Designing a minibinder against a gammaproteobacterial thioesterase superfamily protein

The starting design is a 73-residue minibinder set against a thioesterase superfamily protein from Gammaproteobacteria.

Target sequence: MNEHNLQPSLEALRDQLRGWPYARLIGMGVELRNGGLGFRLTYRDELIGNPALPAIHGGVLGGFMELAAQAQILWEVGHELEGLPRVVDFSIDYLRPGRPEDVMADCRVWRQGQRVANIAVVAWQGDPERIIATARGHFLMPAAAHPPRS

Starting binder sequence: GLEDLSPEDRDLLNEFVHAIDLDLRLVEPSEAEVELRPDGSATVVVTLPSGRRFRIDIEKRPGGVRTITRRLN

Here is the predicted structure of the unmutated complex.
């Protein structure tokens, strides 16, 4: 019996992100931070949406946070799914402009039964207490590749 | 439709409409319906080529913006 309780390795998750068109477009990465998974949006000038401030594009920040939520779910599930978790709803509060610097994100996941994951995301720059955006959402999980019981 | 929006309103929508199905900025919606309100808030309903539909509510607030994206089907 080829059972395994695998979290993807960090490199496997990085490879998955490189296969996601939008994650690749914006330059989203993953790293280990304080014993857990963290997300990084590496700054590039192309990410600026408002050159007058300047400020990172709100849609880029929103996409980054949504993708981080999906990546976190994959990381925590620890087994193969039939596909990616899909958004049911996703709410974002943009609290301050994103400076032309790297953006960090941290996620927290709760399961609500087998099919729904509840997610919280915090995006920050520099100091973790310098929060630029927060998000909450629910994602629909595809069926597990293996039934919940043996 | 989207083509009738002022440049400022189009910029607002482009700024805060994010990837709903991971690829919105890489996938052009087949339909989009926009309701812009006098207080500067907006509702956008988009239909992707897959037939997937989303509602995006955009609310301006003192010191920030809130977006709420919900899958419709």
């Amino acid at each position: 019996m080829n059972e395994h309780n695998l979290q993807p390795s960090l490199e496997a998750l990085r490879d998955q992100l490189r296969g996601w068109p939008y994650a690749r477009l914006i330059g989203m990465g993953v790293e280990l931070r304080n014993g857990g998974l963290g997300f990084r949006l590496t700054y590039r000038d192309e990410l600026i949406g408002n050159p007058a401030l300047p400020a990172i594009h709100g849609g880029v920040l929103g996409g980054f946070m949504e993708l981080a939520a999906q990546a976190q779910i994959l990381w925590e599930v620890g087994h193969e799914l039939e596909g990616l978790p899909r958004v049911v709803d996703f709410s974002i509060d943009y609290l301050r402009p994103g400076r032309p610097e790297d953006v960090m994100a941290d996620c927290r996941v709760w399961r609500q039964g087998q099919r729904v994951a509840n997610i919280a995301v915090v995006a920050w720059q520099g100091d973790p207490e310098r929060i630029i955006a927060t998000a909450r959402g629910h994602f629909l999980m595809p069926a597990a590749a293996h039934p919940p019981r043996s | 439709g989207l083509e009738d929006l002022s440049p400022e309103d189009r910029d607002l929508l482009n700024e805060f409409v994010h990837a709903i199905d991971l690829d919105l900025r890489l996938v052009e919606p087949s339909e989009a319906e926009v309701e812009l309100r006098p207080d500067g808030s907006a509702t956008v309903v988009v239909t992707l080529p897959s037939g997937r539909r989303f509602r995006i509510d955009i609310e301006k607030r003192p010191g920030g913006v809130r977006t709420i994206t919900r899958r419709l089907n």

All structures and binding outcomes here are computational estimates, and none has been measured.

The binder's fourth strand pairs with a target strand, with backbone hydrogen bonds joining binder V65, T67, T69 and R71 to target Y94, I92, F90 and V88, respectively. Binder R66 forms a salt bridge with target D93, while binder R52 and R71 lie near target R86. From the first helix, binder E15 hydrogen-bonds to target H57, G58 and G59, and binder F16 rests against target G58 and Y94. The following loop lies across target helices near P21, Y22 and L67.

Each step mutates the baseline, the best design so far, and is compared with it.

Step 1. When R25W+R66F is introduced, the predicted complex is far weaker. Previously, binder loop residue R25 leans on target Y22, and R66 on the fourth strand pairs its charge with target D93. The variant has no reliable placement, so its contacts cannot be read. Losing the salt bridge is a plausible cost, but either aromatic could be responsible. The baseline stands.

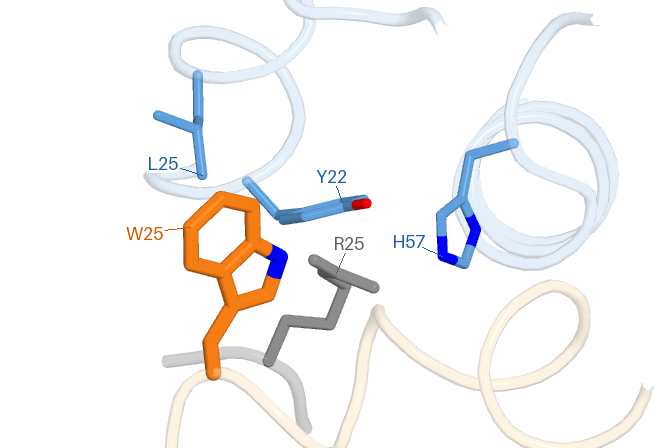
R25W near target Y22, L25 and H57, with the old side chain gray, the new one orange and target residues blue. Here and below, any dashes link polar atoms that lie close in one sampled model; the description keeps to bonds found in a majority of the models.

Step 2. R52E+F54Y probably leaves the binder holding the target more tightly. Both positions are on the third strand. Binder R52 sits near the similarly positive target R86, whereas E52 makes no lasting contact. Binder residue 54 only grazes target V87 with either ring. Relief of charge repulsion is the likeliest explanation, although neither mutation is tested alone. Both enter the baseline.

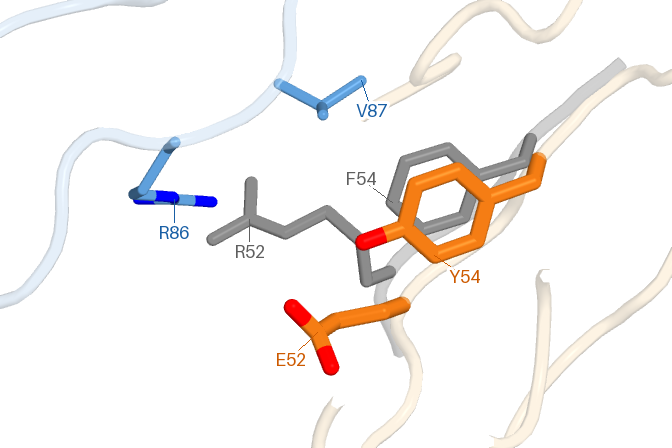
R52E+F54Y beside target R86 and V87.

Step 3. Against the target, the I68N+R70N variant is predicted to perform worse than the baseline. On the pairing strand, binder I68 brushes target F90 and S91, and N68 gains a hydrogen bond to S91. Binder residue 70 stays marginal to target V88 and D89. Farther away, binder E15 loses its backbone bonds to target H57 and G59. Asparagine favors strands less than either original residue, which may unsettle the fit. The pair is dropped.

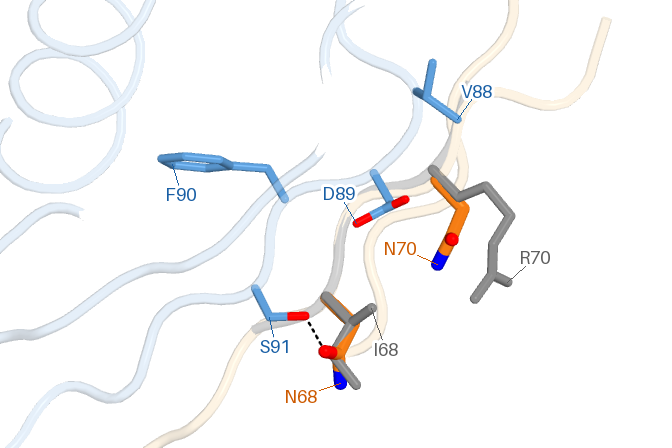
I68N+R70N opposite target V88, D89, F90 and S91.

Step 4. With E15R+L26E, the modelled complex is weaker. In the first helix, binder R15 still touches target H57 and keeps the backbone bond to G59, but loses glutamate's side-chain bond to the G58 backbone. In the loop, binder L26 lies against target Y22 and L25, while E26 finds no stable partner. Binder N14 also loses its bond to target H57. The polar and hydrophobic losses may both matter, and neither mutation is kept.

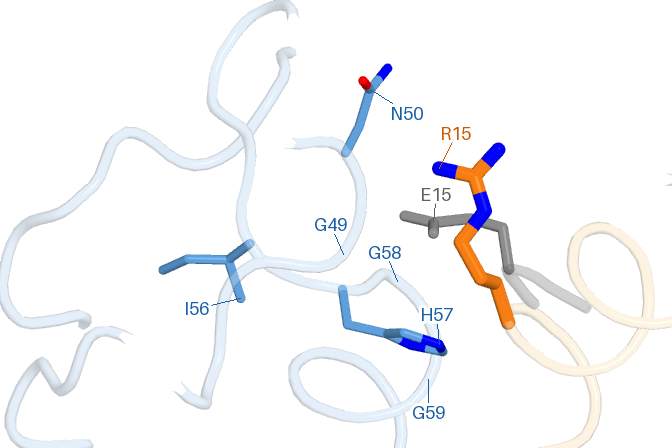
E15R among target N50, I56, H57, G58 and G59.

Step 5. E15L alone is expected to loosen the binder's hold. Binder L15 still fits against target H57 and G58, but the hydrogen bonds from this position vanish. The binder settles differently, bringing its L22 against target Y22. Leucine has no polar tip, so the result suggests that filling this space is insufficient without hydrogen bonding. E15 stays.

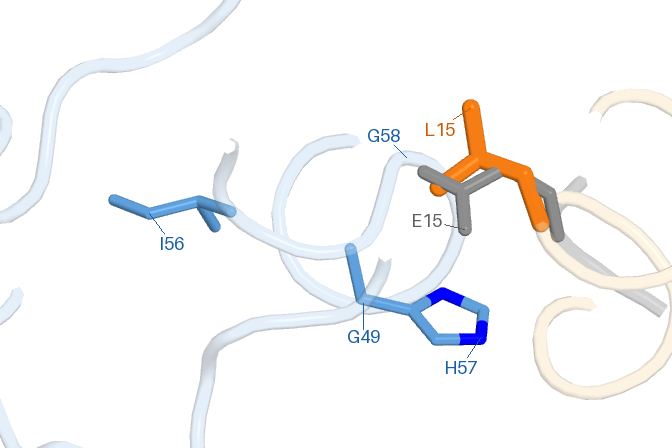
E15L near target G49, I56, H57 and G58.

Step 6. The S6T+L24G variant is predicted to outperform the baseline. Binder loop residue 6 stays clear of the target in both forms. Binder L24 has no consistent contact either, but G24 makes a backbone hydrogen bond with target Y22. Nearby, binder I20 settles against target Y22 and L67, and binder H18 bonds to the target G62 backbone, although binder E15 and L26 give up some contact. Glycine's flexibility may let the loop seat better, though S6T cannot be ruled out. Both are carried forward.

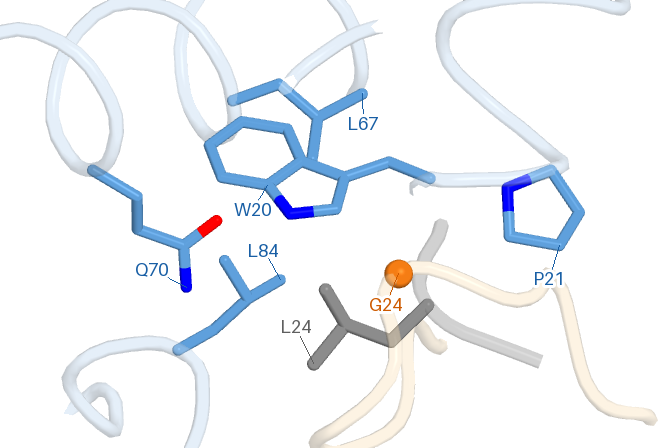
L24G near target W20, P21, L67, Q70 and L84.

Step 7. When I20H+Y54K is introduced, the computed complex is much weaker. Binder loop residue I20 nestles among target Y22, G63 and L67 and makes a backbone bond to R86; H20 touches only target E66 and L67. On the third strand, binder K54 trades tyrosine's contact with target V87 for a salt bridge to E66. Meanwhile, binder H18 loses its hold on target G62, G63 and E66. The new charge pair apparently cannot repay the lost packing, and the variant is discarded.

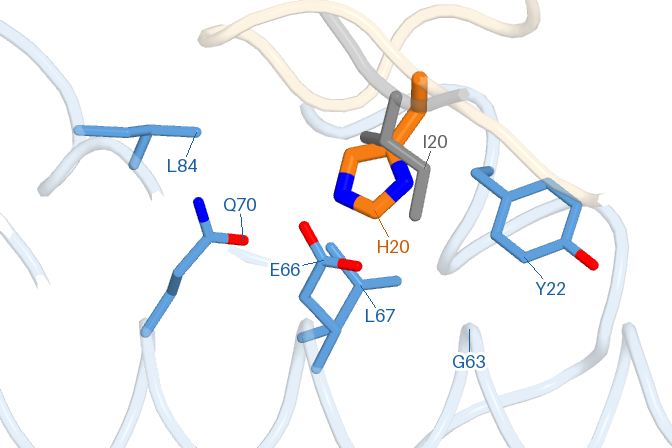
I20H near target Y22, G63, E66 and L67.

Step 8. G24V+T69D probably makes binding far weaker. Binder V24 loses the loop's backbone bond to target Y22 and merely skims P21. Binder D69 preserves the strand bond to target F90 but places a negative charge near target E66. Binder H18 and I20 also shed contacts. A stiffer loop and charge repulsion are both reasonable suspects, and this step cannot separate them. The baseline is unchanged.

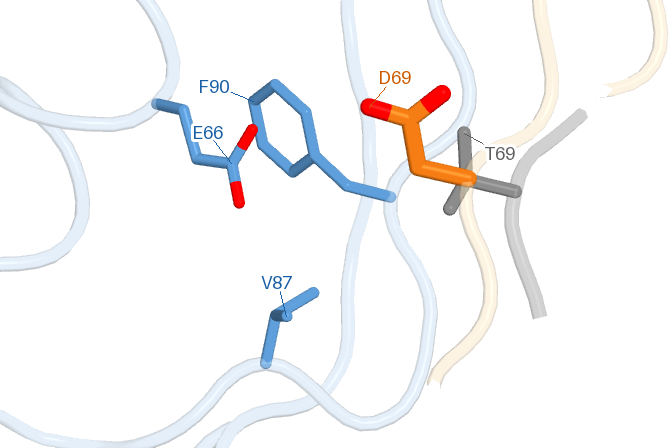
T69D near target E66, V87 and F90.

Step 9. The T67I variant is predicted to perform far worse than the baseline. Binder I67 keeps the strand's backbone bond to target I92 and adds contact with Y94, while binder H18 loses its bond to target G62. These changes do not readily explain so large a drop, though the bigger side chain may disturb the neighboring fit. Threonine is retained.

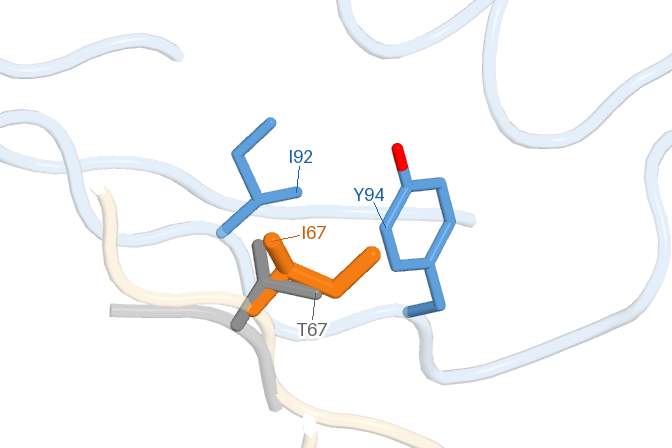
T67I beside target I92 and Y94.

Step 10. With Y54H+V65T, the modelled complex is considerably weaker. On the third strand, binder H54 hardly reaches target V87, which tyrosine contacts well. On the fourth, binder T65 keeps valine's backbone bond to target Y94. Binder E15 and F16 gain contacts, but binder H18 loses its bond to target G62, and binder R71 no longer rests on target V88. Reduced hydrophobic contact along the target strand may be the cost. Neither mutation is adopted.

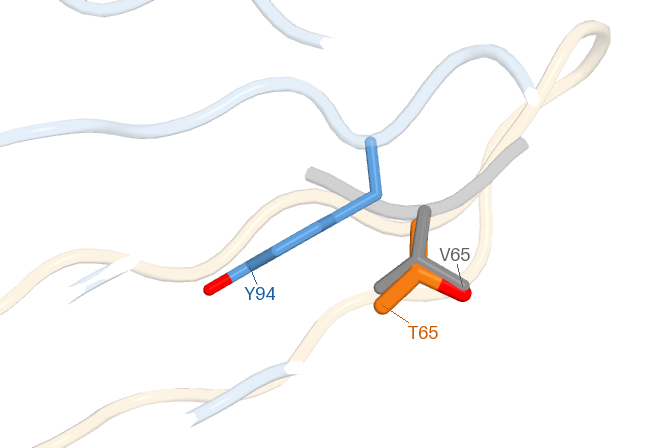
V65T beside target Y94.

Step 11. H18F is expected to tighten binding. In the loop after the first helix, binder H18 touches target G62 and G63 and hydrogen-bonds to the G62 backbone and to E66. F18 gives up those bonds but spreads across target G59, G62, G63 and I92, while binder E15 closes against target H57 and G58. Glycines leave a helix surface open, so a flat hydrophobic ring can approach closely. That burial seems to outweigh the lost bonds, and H18F joins the baseline.

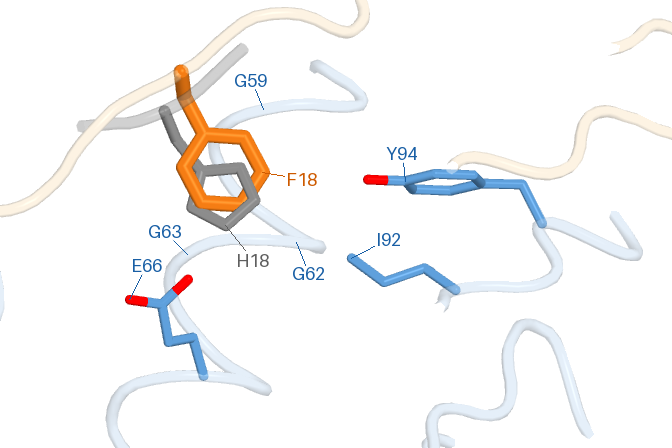
H18F among target G59, G62, G63, E66, I92 and Y94.

Step 12. Against the target, the E15D+R25Y variant is predicted to fall far below the baseline. Binder D15 still hydrogen-bonds to target G58 and G59 and adds a backbone bond to H57, but no longer lies snugly against G58. Binder R25 rests on target P21, whereas Y25 only brushes target Y22. The loop rearranges: binder A19 and D21 gain contacts, but F18 leaves target G59, G62 and G63. Displacing that ring probably matters, whichever mutation causes it. Both are set aside.

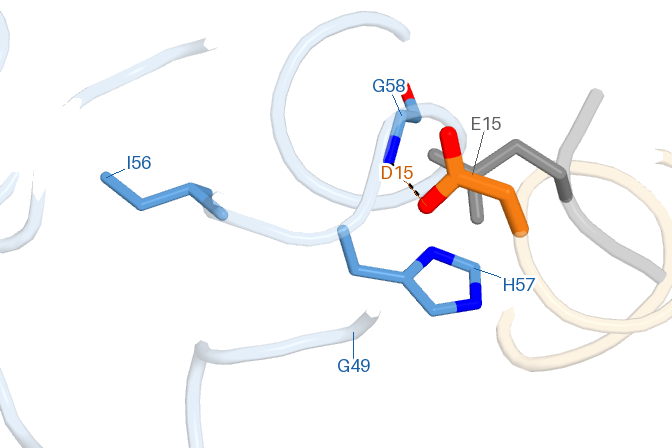
E15D near target G49, I56, H57 and G58.

Step 13. When E15D is introduced alone, the predicted complex is again far weaker. Binder D15 bonds to target H57 and keeps the backbone link to G59, but loses both packing and hydrogen bonding with G58. Binder F18 slips off target G59 and I92, and binder I20 off target G63. Aspartate has the same charge but is one carbon shorter, so reach appears to matter. Among the residues tried here, only glutamate both lies against G58 and bonds to it, and it stays.

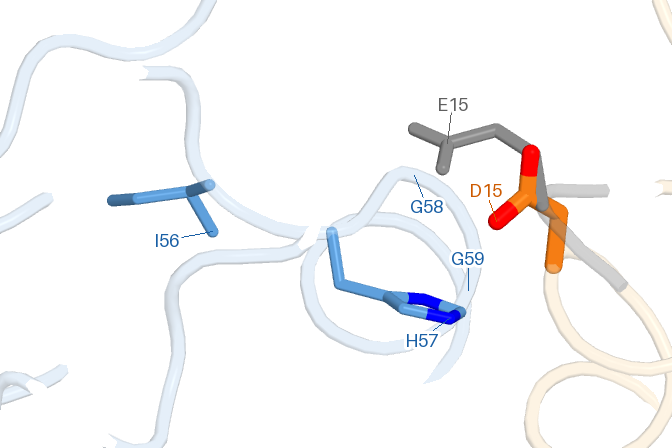
E15D beside target I56, H57, G58 and G59.

Step 14. F16W probably leaves the binder holding the target much less tightly. In the first helix, binder W16 touches target G58 and Y94 just as phenylalanine does. Its neighbor E15, however, loses its packing against target H57 and G58 and its bond to the G58 backbone. The larger ring may push that neighbor out of place. F16 is kept.

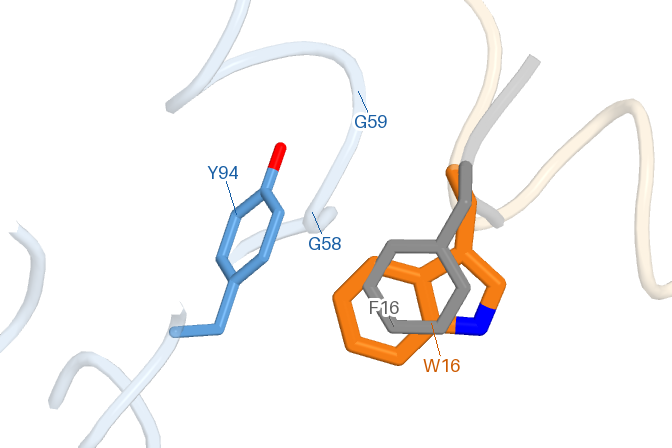
F16W near target G58, G59 and Y94.

Step 15. The N14H+D23W variant is computed to perform far worse than the baseline. In the first helix, binder H14 loses the backbone bond that N14 makes to target H57. Binder loop residue D23 only skirts target G19, W20, P21 and L84, while W23 presses against target Y22. The binder moves, breaking its E15 bond to target G59 and lifting its F18 off target G59 and G62. The new aromatic contact may come at the expense of the overall fit. The pair is rejected.

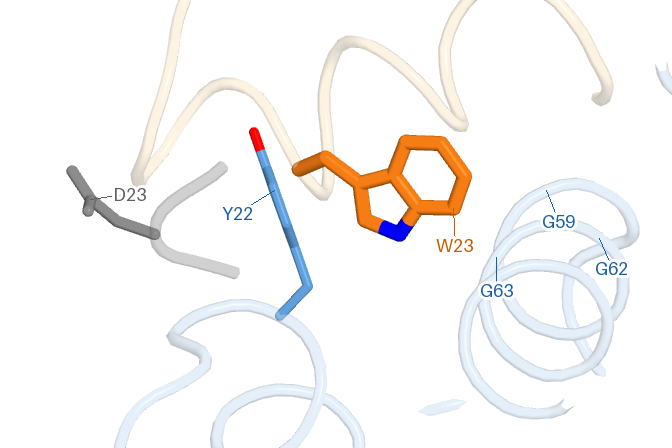
D23W near target Y22, G59, G62 and G63, with the old binder laid onto the new pose.

Step 16. With F16L+F18M, the predicted complex is much weaker. Binder L16 makes only glancing contact with target G58, G59 and Y94, and binder M18 retains just G59 from the patch that F18 covers. The binder repositions, and its N14, E15 and I20 lose contacts too. Both replacements are hydrophobic, which suggests that ring shape matters at one or both positions. The baseline remains.

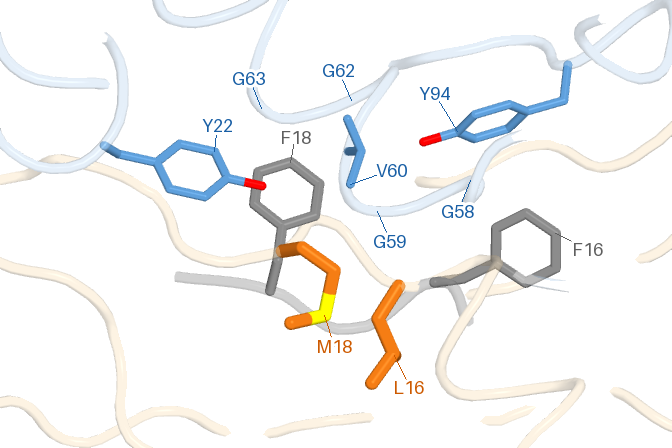
F16L+F18M near target Y22, G58, G59, G62, G63 and Y94.

The best design overall comes from step 11 and carries S6T+H18F+L24G+R52E+F54Y. It has a confidently modelled interface and is predicted to bind far better than the start.

Final binder sequence: GLEDLTPEDRDLLNEFVFAIDLDGRLVEPSEAEVELRPDGSATVVVTLPSGERYRIDIEKRPGGVRTITRRLN

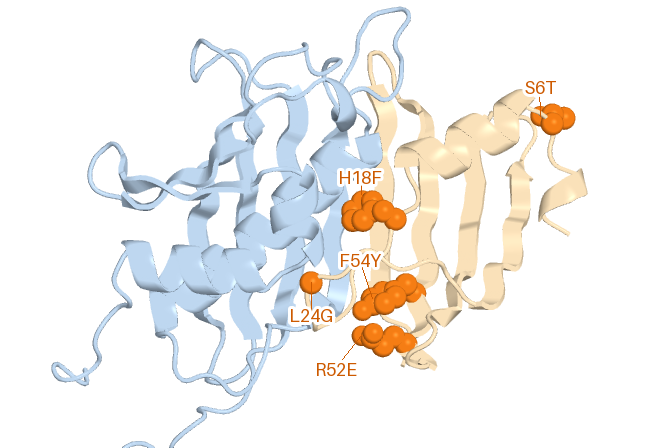
The whole final complex, with the target pale blue, the binder pale orange and side chains that differ from the start as orange spheres.

The predictions favor a binder that pairs with the target strand from V88 to Y94 while covering the glycine-rich surface beside it. On the pairing strand, they support threonine at binder 67 and, less directly, V65, T69 and the R66 salt bridge to target D93. On the neighboring strand, they favor E52 near target R86 together with Y54 against target V87.

The clearest predicted preferences, from single mutations, are glutamate at binder 15 to reach the target G58 backbone, phenylalanine at 16 against target G58 and Y94, and phenylalanine at 18 across target G59, G62, G63 and I92. Paired mutations also point to a hydrophobic I20 against target Y22 and L67, and a flexible G24 whose backbone can meet target Y22.

The predictions argue against shortening or removing the acid at binder 15 and against extra bulk at 16 or 67. More tentatively, they discourage adding negative charge near target E66 or positive charge near target R86. A new contact is seldom favored when it loosens the binder's fit from residue 15 through 20.